# Substitutions in an antibody Fv designed against RelA

The target is the bifunctional (p)ppGpp synthase/hydrolase RelA from Bacteria candidate phyla.

Target sequence, possibly a single domain: MGKDLRVIFVKLADRIHNLQTLHYHPEANKREKIALETMKIYVPIAKRLGLYQYQVALENACFKILYPEEFERII

Starting Fv, numbered sequentially along each chain: VH: EVKLVESGGGLVKLGGSLKLSCAASGFTFSDYAMSWVRQTPEKRLELVAAISSSGSSTYYPDTVKGLFTISRDNAKNTLYLQMSRLKSEDTALYYCTRDVGSQYMIYIMDYWGQGTSVTVSS VL: DIVLTQSTSSLSASLGDRVTITCRASQDVKIFLSWYQQRPDGTVKLLIYYADVLESGVPSRFSGSGSGTDYSLTITNLEQEDIATYFCQQAVPKYPPTFGGGTKLEIK

Computed backbone of the complex, before any changes:
């Protein structure tokens, strides 16, 4: 996926959407695996590229999946 | 260039109070959670306070809860730590740190200041 | 609370060496493990976060590894500027963040 920012944006947006719908599928092992993968792979990409809005969206989606009680208290 | 500059450290009597400041520059201060981390004379690191980007959420370990207060002024790009009823075990080098998180603290401190020294004497 | 143990408090090595610094957690910390470098002048830098993600601007001779309770920082081709104390730190969201005791690296 080289340096084409359009492809990177599509991948980040698709990942955000996938995470938002995954919250409603309570198979905990799968939710956790995907959230941890996102934090480890996609969040650093967004951070390195300076894509703050994408970074925040990814982090929020992952935190909501991993720690829903803590997420609700912060809001 | 991200820069964090702590000030306000010094010598303070047992039971006294001290307010530390951290001037931030080189980034949008209001986008980031921030923390204070201290290093004791034994060289151990401890998180002592953390605050979300808006200031709406804070964290304190039990050791300083009710004694330390973290706050921020996003208009002045400044982070604060108010310390009260200081004890000898509060003697440390206090670092201002930037968290990679925003609305909530993630506790990954990607930038640290040089620290300001606090000595609590009897 | 999650206790992080860096069993080696001090380590000596030669320029050009490969060194490995370990960190053991009292329970599973998953990916929530970071490594920091504190130079003798007190300057602290983030090296690694999420167990093995290299922070921007950190030389590629630094790497992190591990999972569960056992984590490592590896430095290859050791240079004079790598004289420092290295700290691991966990930030599992439901636990208070904590640091390891540090490992001081010296050049022979």
């Amino acid at each position: 996926m080289g340096k084409d920012l359009r492809v990177i944006f599509v991948k980040l947006a698709d990942r955000i959407h996938n995470l938002q719908t995954l919250h409603y599928h309570p198979e905990a092992n799968k939710r956790e695996k995907i959230a941890l993968e996102t934090m480890k792979i996609y969040v650093p990409i967004a951070k390195r590229l300076g894509l703050y809005q994408y970074q925040v969206a990814l982090e929020n989606a992952c935190f909501k999946i991993l720690y829903p009680e803590e997420f609700e208290r912060i809001i | 260039e991200v820069k964090l500059v702590e000030s306000g450290g010094g010598l303070v009597k047992l039971g006294g109070s001290l307010k530390l400041s951290c001037a931030a520059s080189g980034f949008t201060f209001s986008d980031y959670a921030m923390s204070w981390v201290r290093q004791t004379p034994e060289k151990r690191l401890e998180l002592v306070a953390a605050i979300s980007s808006s200031g709406s959420s804070t964290y304190y370990p039990d050791t300083v809860k009710g004694l330390f207060t973290i706050s921020r002024d996003n208009a002045k790009n400044t982070l604060y730590l108010q310390m009260s009823r200081l004890k000898s075990e509060d003697t440390a080098l206090y670092y201002c740190t930037r968290d990679v998180g925003s609305q909530y603290m993630i506790y990954i401190m990607d930038y640290w200041g040089q620290g300001t020294s606090v000595t609590v004497s009897s | 609370d999650i206790v992080l143990t860096q069993s080696t408090s001090s380590l000596s090595a030669s320029l050009g060496d490969r060194v490995t610094i370990t960190c053991r957690a009292s329970q599973d910390v998953k990916i929530f493990l970071s490594w920091y470098q504190q130079r003798p002048d007190g300057t602290v830098k983030l090296l690694i976060y999420y167990a093995d993600v290299l922070e921007s601007g950190v030389p590629s001779r630094f790497s992190g590894s591990g999972s569960g309770t056992d984590y490592s920082l590896t430095i290859t081709n050791l240079e004079q500027e790598d004289i420092a104390t290295y700290f691991c730190q966990q930030a599992v969201p439901k636990y208070p963040p904590t640091f390891g005791g540090g490992t001081k690296l010296e050049i022979k």

All structures and changes in binding described here are computed, not measured.

## Heavy Asp110→Glu and light Tyr50→Pro

The variant bearing heavy Asp110→Glu and light Tyr50→Pro is predicted to engage the target less tightly than the starting design does. Originally, Asp110 forms a salt bridge with target Lys47, and Tyr50 packs against target Met39. Glutamate keeps the charge, whereas proline removes the aromatic ring and constrains CDR-L2. The variant cannot be placed reliably, and either substitution could be responsible.

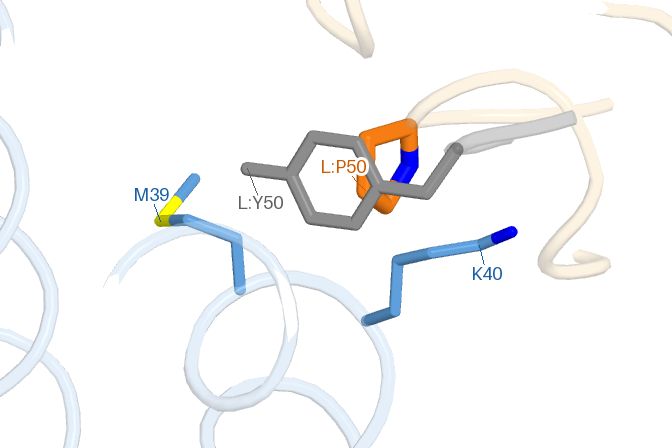
Light Tyr50→Pro near target Met39 and Lys40, with the old side chain gray, the new one orange and target residues blue. Here and below, any dashes link polar atoms that lie close in one sampled model; the discussion ignores those that don't recur across predictions.

## Light Ile31→Val and Tyr50→His

Light Ile31→Val with Tyr50→His probably makes a worse binder, according to the prediction. In the current lead, still the starting design, Ile31 rests on target Leu36 and Lys40. Valine is shorter, and histidine offers Met39 a smaller, more polar ring. Both may reduce nonpolar coverage of this helix, although the new contacts remain unresolved.

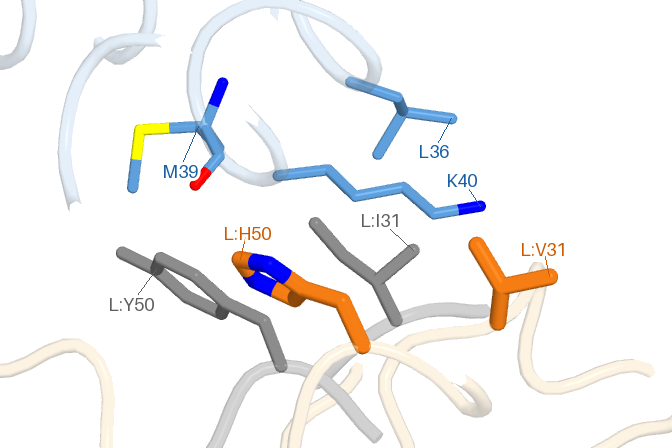
Light Tyr50→His and Ile31→Val near target Leu36, Met39 and Lys40.

## Heavy Asp31→Ser and light Asp52→Glu

If heavy Asp31→Ser and light Asp52→Glu are made, predicted binding stays about level, and the current lead is kept. Heavy Asp31 lies against target Tyr52 and makes a backbone hydrogen bond to it, whereas serine only grazes that residue. Light Glu52 preserves the salt bridge to target Lys40 and adds packing. The effects may be minor or may cancel.

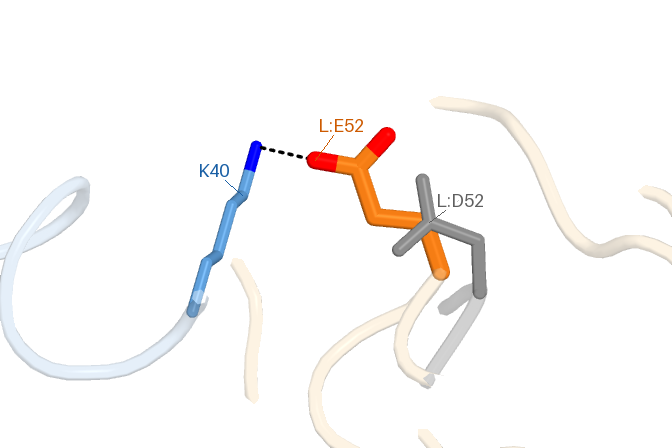
Light Asp52→Glu beside target Lys40.

## Light Asp52→Tyr

The variant bearing light Asp52→Tyr is expected to bind less tightly than the current lead. Tyrosine replaces the carboxylate paired with target Lys40 with a bulky, neutral ring, and no dependable binding geometry emerges. Given the apparent tolerance of glutamate, this suggests that the position needs negative charge.

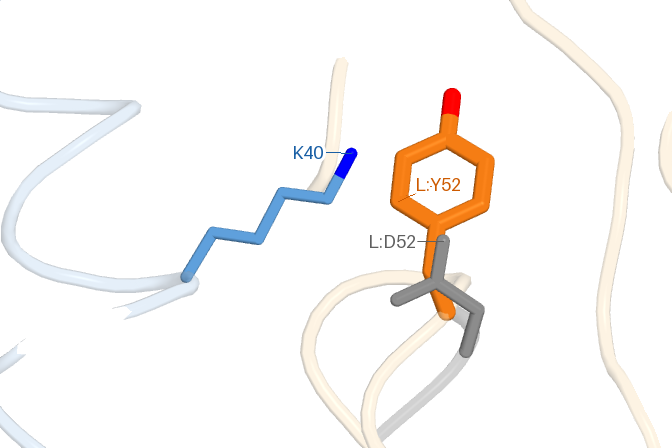
Light Asp52→Tyr beside target Lys40.

## Light Ile31→Lys and Lys94→Arg

Light Ile31→Lys with Lys94→Arg is computed to be a poorer binder. Lysine at 31 puts positive charge where isoleucine meets target Leu36 and Lys40, plausibly an unfavorable match for both. Lys94, in CDR-L3, only brushes target Tyr67 and Glu70. The variant's placement is too uncertain to assign contacts to either new residue.

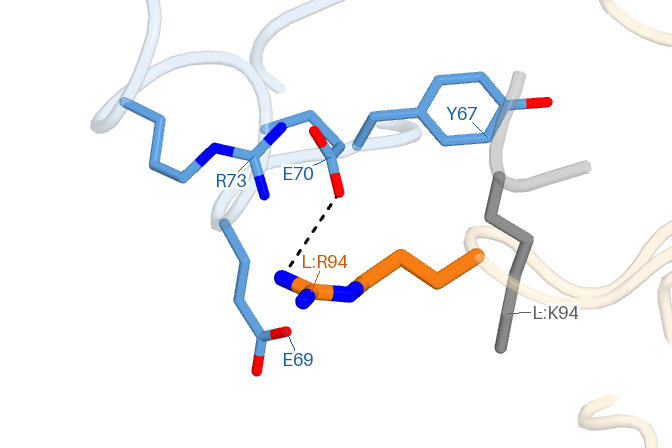
Light Lys94→Arg near target Tyr67, Glu69, Glu70 and Arg73.

## Heavy Val100→Ile

When heavy Val100→Ile is made, predicted binding goes up, and this variant becomes the current lead. Like valine, isoleucine at this CDR-H3 position packs against target Lys47, but it also forms a backbone hydrogen bond to target Gln55. Because the side chain cannot make that bond, its extra carbon may help by seating the loop differently.

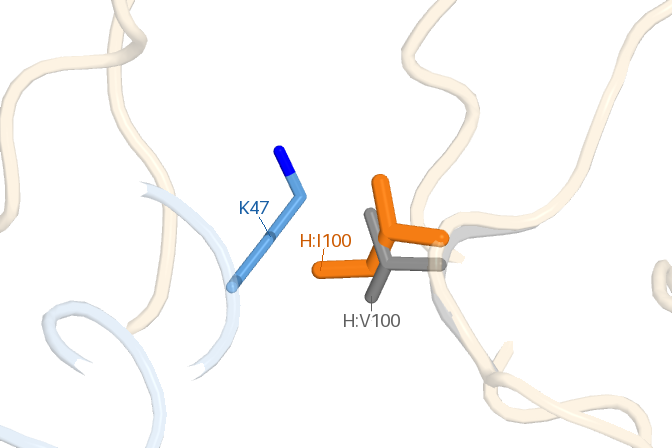
Heavy Val100→Ile beside target Lys47.

## Heavy Ser54→Asp and light Lys94→Arg

The variant bearing heavy Ser54→Asp and light Lys94→Arg is modelled as engaging the target less tightly than the current lead does. In that design, Ser54 of CDR-H2 has no persistent target contact, while Lys94 lies against target Glu70. No reliable complex is obtained, and the old contacts do not explain the decline.

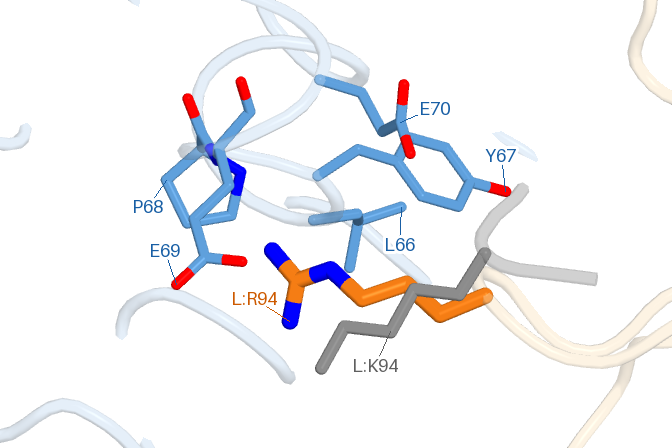
Light Lys94→Arg near target Leu66, Tyr67, Pro68, Glu69 and Glu70.

## Light Lys30→Gly and Tyr50→Lys

Light Lys30→Gly with Tyr50→Lys is predicted to be a far worse binder. Glycine cannot keep the salt bridge from Lys30 to target Glu32. Lysine at 50 replaces the ring on target Met39 with a positive charge near target Lys40. Either could account for the variant's failure to settle into a defined position.

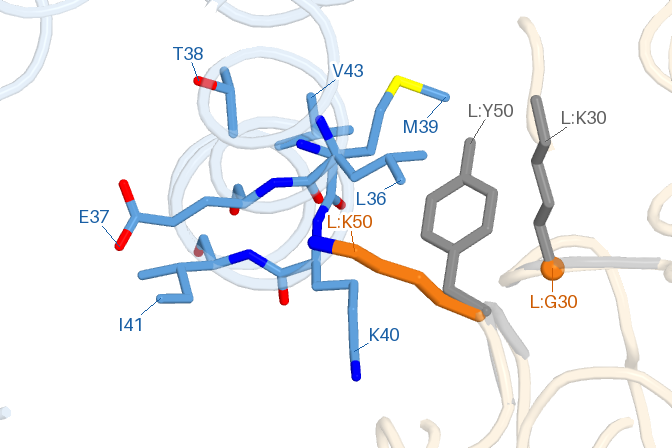
Light Tyr50→Lys and Lys30→Gly near target Leu36, Met39, Lys40 and neighbors, with the variant superposed on the earlier design's pose.

## Light Tyr50→Gln

If light Tyr50→Gln is made alone, predicted binding falls sharply. The ring covering target Met39 gives way to a flexible, polar amide, and the complex becomes poorly defined. Methionine sulfur interacts favorably with aromatic faces, so the likely requirement is a broad, nonpolar ring. This also fits the proline, histidine and lysine variants.

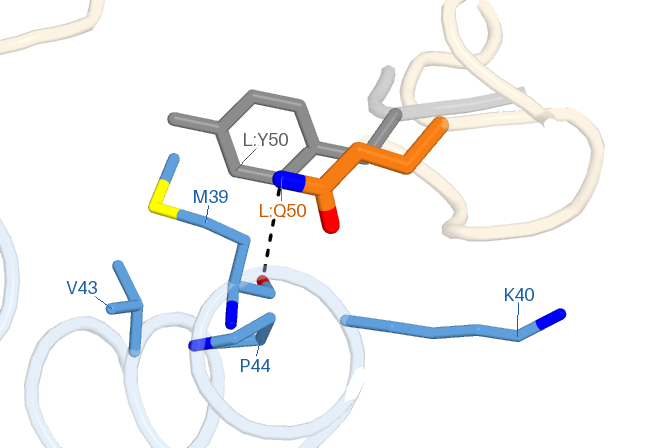
Light Tyr50→Gln near target Met39, Lys40, Val43 and Pro44.

## Light Pro93→Ile and Lys94→Arg

The variant bearing light Pro93→Ile and Lys94→Arg is expected to hold the target less tightly than the current lead does. Pro93 contacts target Phe63 and Tyr67, but isoleucine keeps only Tyr67. Arg94 retains the packing on target Glu70 and adds salt bridges to Glu69 and Glu70, while heavy Gln103 gains a hydrogen bond to target Asn60. These polar gains apparently do not compensate, perhaps because proline both shapes CDR-L3 and covers Phe63.

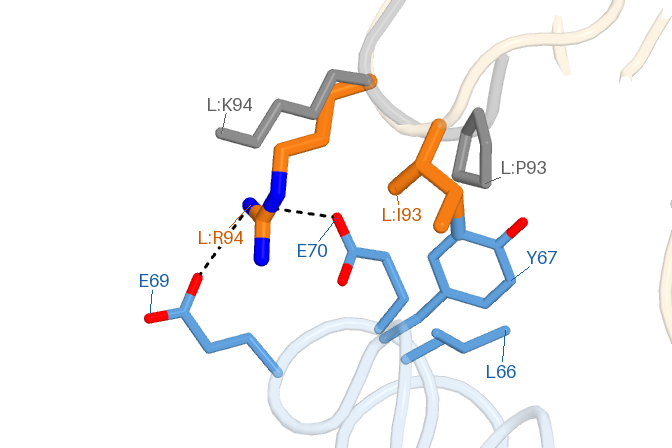
Light Pro93→Ile and Lys94→Arg near target Leu66, Tyr67, Glu69 and Glu70, with the old binder superposed on the new pose.

## Light Tyr50→Phe and Val92→Thr

Light Tyr50→Phe with Val92→Thr probably binds more weakly, by computation. Phe50 keeps target Met39 and adds Lys40, while Thr92 loses valine's marginal contact with target Tyr67. Packing also disappears between light Ile31 and target Leu36, light Phe32 and target Tyr67, and light Pro93 and target Phe63. This wider loosening may explain the result, but cannot be assigned to either substitution.

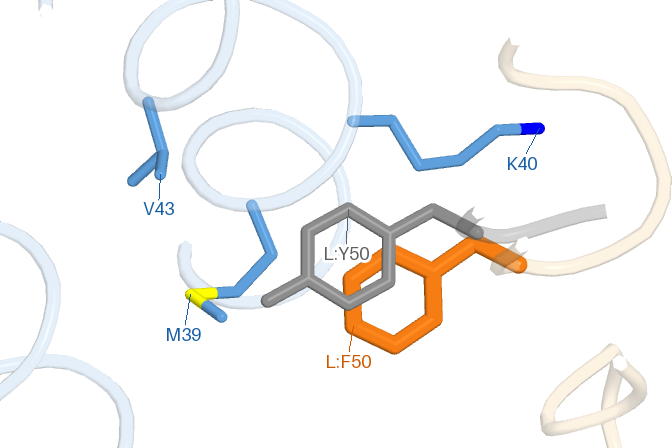
Light Tyr50→Phe near target Met39, Lys40 and Val43.

## Light Phe32→Ser and Tyr49→Met

With light Phe32→Ser and Tyr49→Met, predicted binding drops steeply. In the current lead, Phe32 spans target Met39, Phe63 and Tyr67, and the framework residue Tyr49 rests on target Pro44. Serine is too small and polar to cover the first patch, and methionine lacks a flat face for the proline. The lost rings plausibly explain why no trustworthy pose is found.

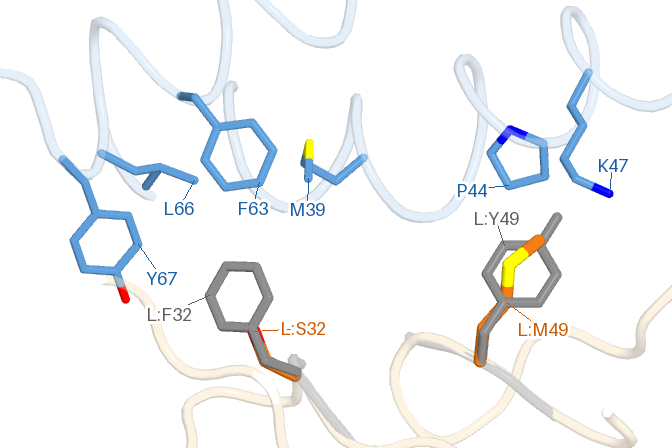
Light Phe32→Ser and Tyr49→Met near target Met39, Pro44, Phe63 and Tyr67, with the variant superposed on the earlier design's pose.

## Heavy Gly101→Pro and Ile106→Phe

The variant bearing heavy Gly101→Pro and Ile106→Phe is predicted to bind more tightly than the current lead, and replaces it. Gly101 scarcely reaches target Glu59, whereas proline packs against target Tyr52 and Gln55 and may stiffen CDR-H3. Residue 106 shifts from target Phe63 to Glu59. Heavy Ile100 also moves onto Glu59, giving up its Lys47 contact and Gln55 hydrogen bond. The loop appears to reseat as a whole.

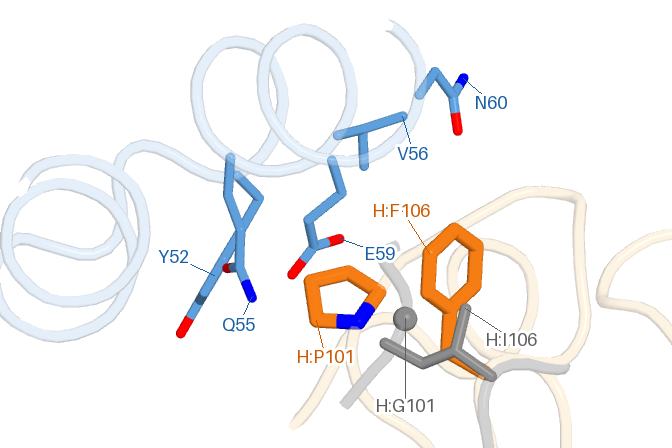
Heavy Gly101→Pro and Ile106→Phe near target Tyr52, Gln55, Val56, Glu59 and Asn60, with the old binder superposed on the new pose.

## Heavy Asp31→Met and Gln103→Thr

Heavy Asp31→Met with Gln103→Thr is computed to be a better binder, and both are carried forward. Asp31 has no lasting contact in the preceding lead, while methionine lies against target Tyr52, a suitable partner for its nonpolar chain. Residue 103 only skims target Asn60 before and after. The Tyr52 contact is the visible gain, although its contribution is not isolated.

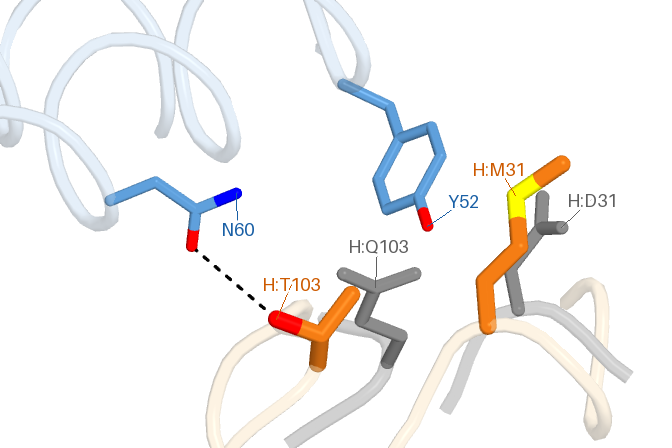
Heavy Asp31→Met and Gln103→Thr near target Tyr52 and Asn60.

## Heavy Met31→Trp and light Asp52→Glu

If heavy Met31→Trp and light Asp52→Glu are made, expected binding barely moves, so neither is retained. Tryptophan packs on target Tyr52 as methionine does, with no evident benefit from its bulk. Glutamate again keeps the salt bridge to target Lys40 and adds packing, suggesting that either acid serves.

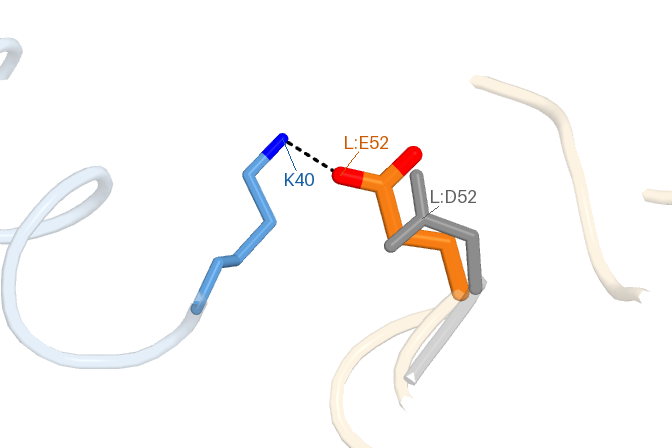
Light Asp52→Glu next to target Lys40.

## Heavy Ile100→Val and light Tyr50→Phe

The variant bearing heavy Ile100→Val and light Tyr50→Phe is predicted to bind about as tightly as the current lead, which stays in place. Residue 100 returns from target Glu59 to Lys47. Phe50 extends from target Met39 to Lys40 and Val43, and heavy Phe106 gains contact with Met39. The tyrosine hydroxyl may be dispensable, or the extra packing may offset a cost of valine.

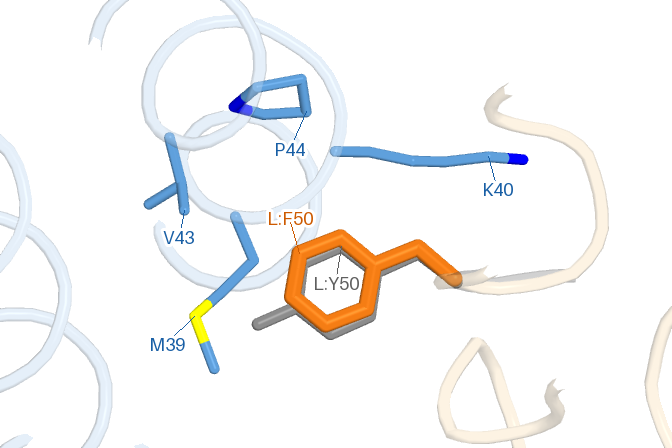
Light Tyr50→Phe near target Met39, Lys40, Val43 and Pro44.

## Heavy Ser53→Gly and Phe106→Ile

Heavy Ser53→Gly with Phe106→Ile is modelled as a better binder and becomes the current lead. Neither residue at 53 contacts the target consistently. Ile106 meets target Glu59 and Phe63, as Phe106 does in the preceding lead, and heavy Tyr104 loses contact with target Asn60. These contacts do not explain the gain, but a ring at 106 appears unnecessary.

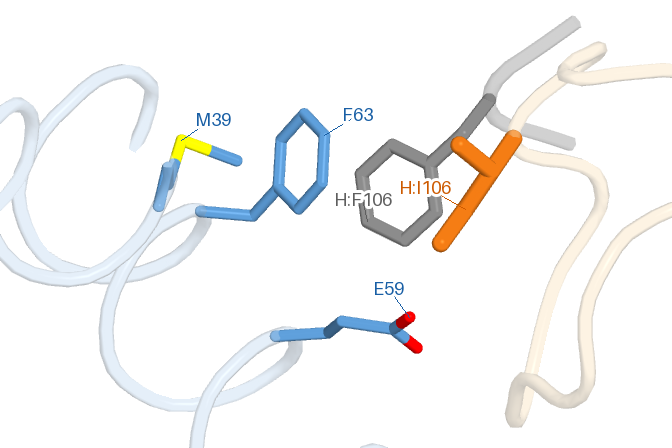
Heavy Phe106→Ile near target Met39, Glu59 and Phe63.

## Heavy Ser102→Arg and light Glu55→Gln

When heavy Ser102→Arg and light Glu55→Gln are made, predicted binding falls greatly, and both are discarded. Ser102 lightly touches target Val56 and Glu59, where arginine may be too bulky despite the nearby acid. Glutamine removes the charge that pairs light Glu55 with target Lys47. The binding geometry is unresolved, so the two effects cannot be separated.

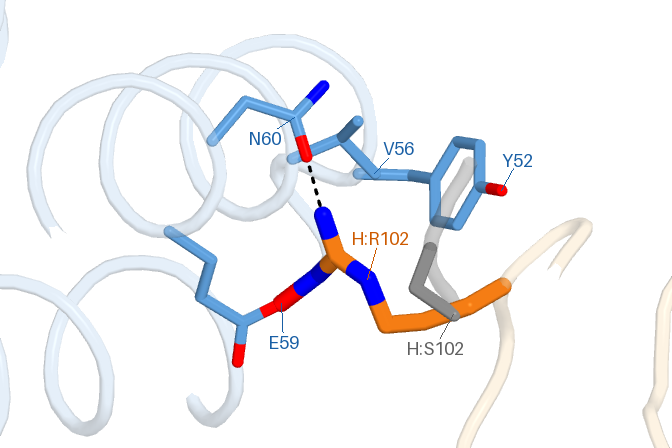
Heavy Ser102→Arg near target Tyr52, Val56, Glu59 and Asn60.

## Final design and target preferences

The best design carries heavy Asp31→Met, Ser53→Gly, Val100→Ile, Gly101→Pro and Gln103→Thr, with the light chain unchanged. It is predicted to bind far better than the starting design, and its modelled interface is moderately confident.

Final sequence: VH: EVKLVESGGGLVKLGGSLKLSCAASGFTFSMYAMSWVRQTPEKRLELVAAISGSGSSTYYPDTVKGLFTISRDNAKNTLYLQMSRLKSEDTALYYCTRDIPSTYMIYIMDYWGQGTSVTVSS VL: DIVLTQSTSSLSASLGDRVTITCRASQDVKIFLSWYQQRPDGTVKLLIYYADVLESGVPSRFSGSGSGTDYSLTITNLEQEDIATYFCQQAVPKYPPTFGGGTKLEIK

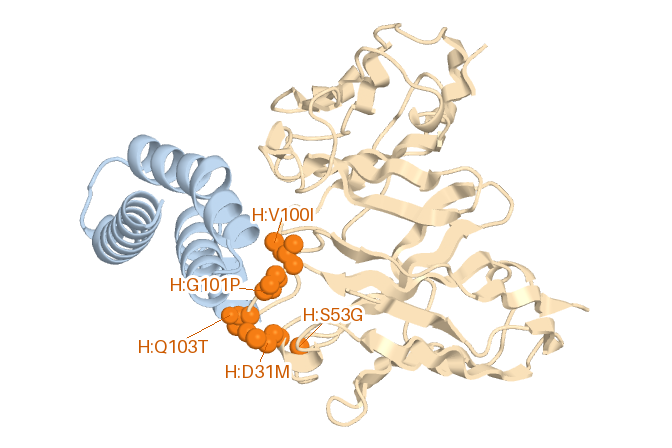
The final complex, with the target pale blue, the binder pale orange and side chains that differ from the start as orange spheres.

The predictions favor nonpolar coverage of target Leu36, Met39, Pro44, Phe63 and Tyr67. The light chain supplies this through Ile31, Pro93 and large aromatic rings at 32, 49 and 50, with the clearest evidence at 50. They also favor complementary charges: light Lys30 for target Glu32, an acid at light 52 for target Lys40, and light Glu55 for target Lys47.

On the heavy chain, the favored design places Met31 and Pro101 against target Tyr52, Ile100 against Lys47, and Ile106 against Glu59 and Phe63. Heavy Tyr104 covers target Phe63 and Ile74, and heavy Thr103 hydrogen-bonds to target Asn60.

The predictions argue against polar residues or proline at light 50, against shrinking the other nonpolar anchors, and against removing the paired charges, although much of this evidence comes from combined substitutions. Every variant with arginine at light 94 fares worse, even one that gains salt bridges, so added polar contacts seem a poor trade for established packing.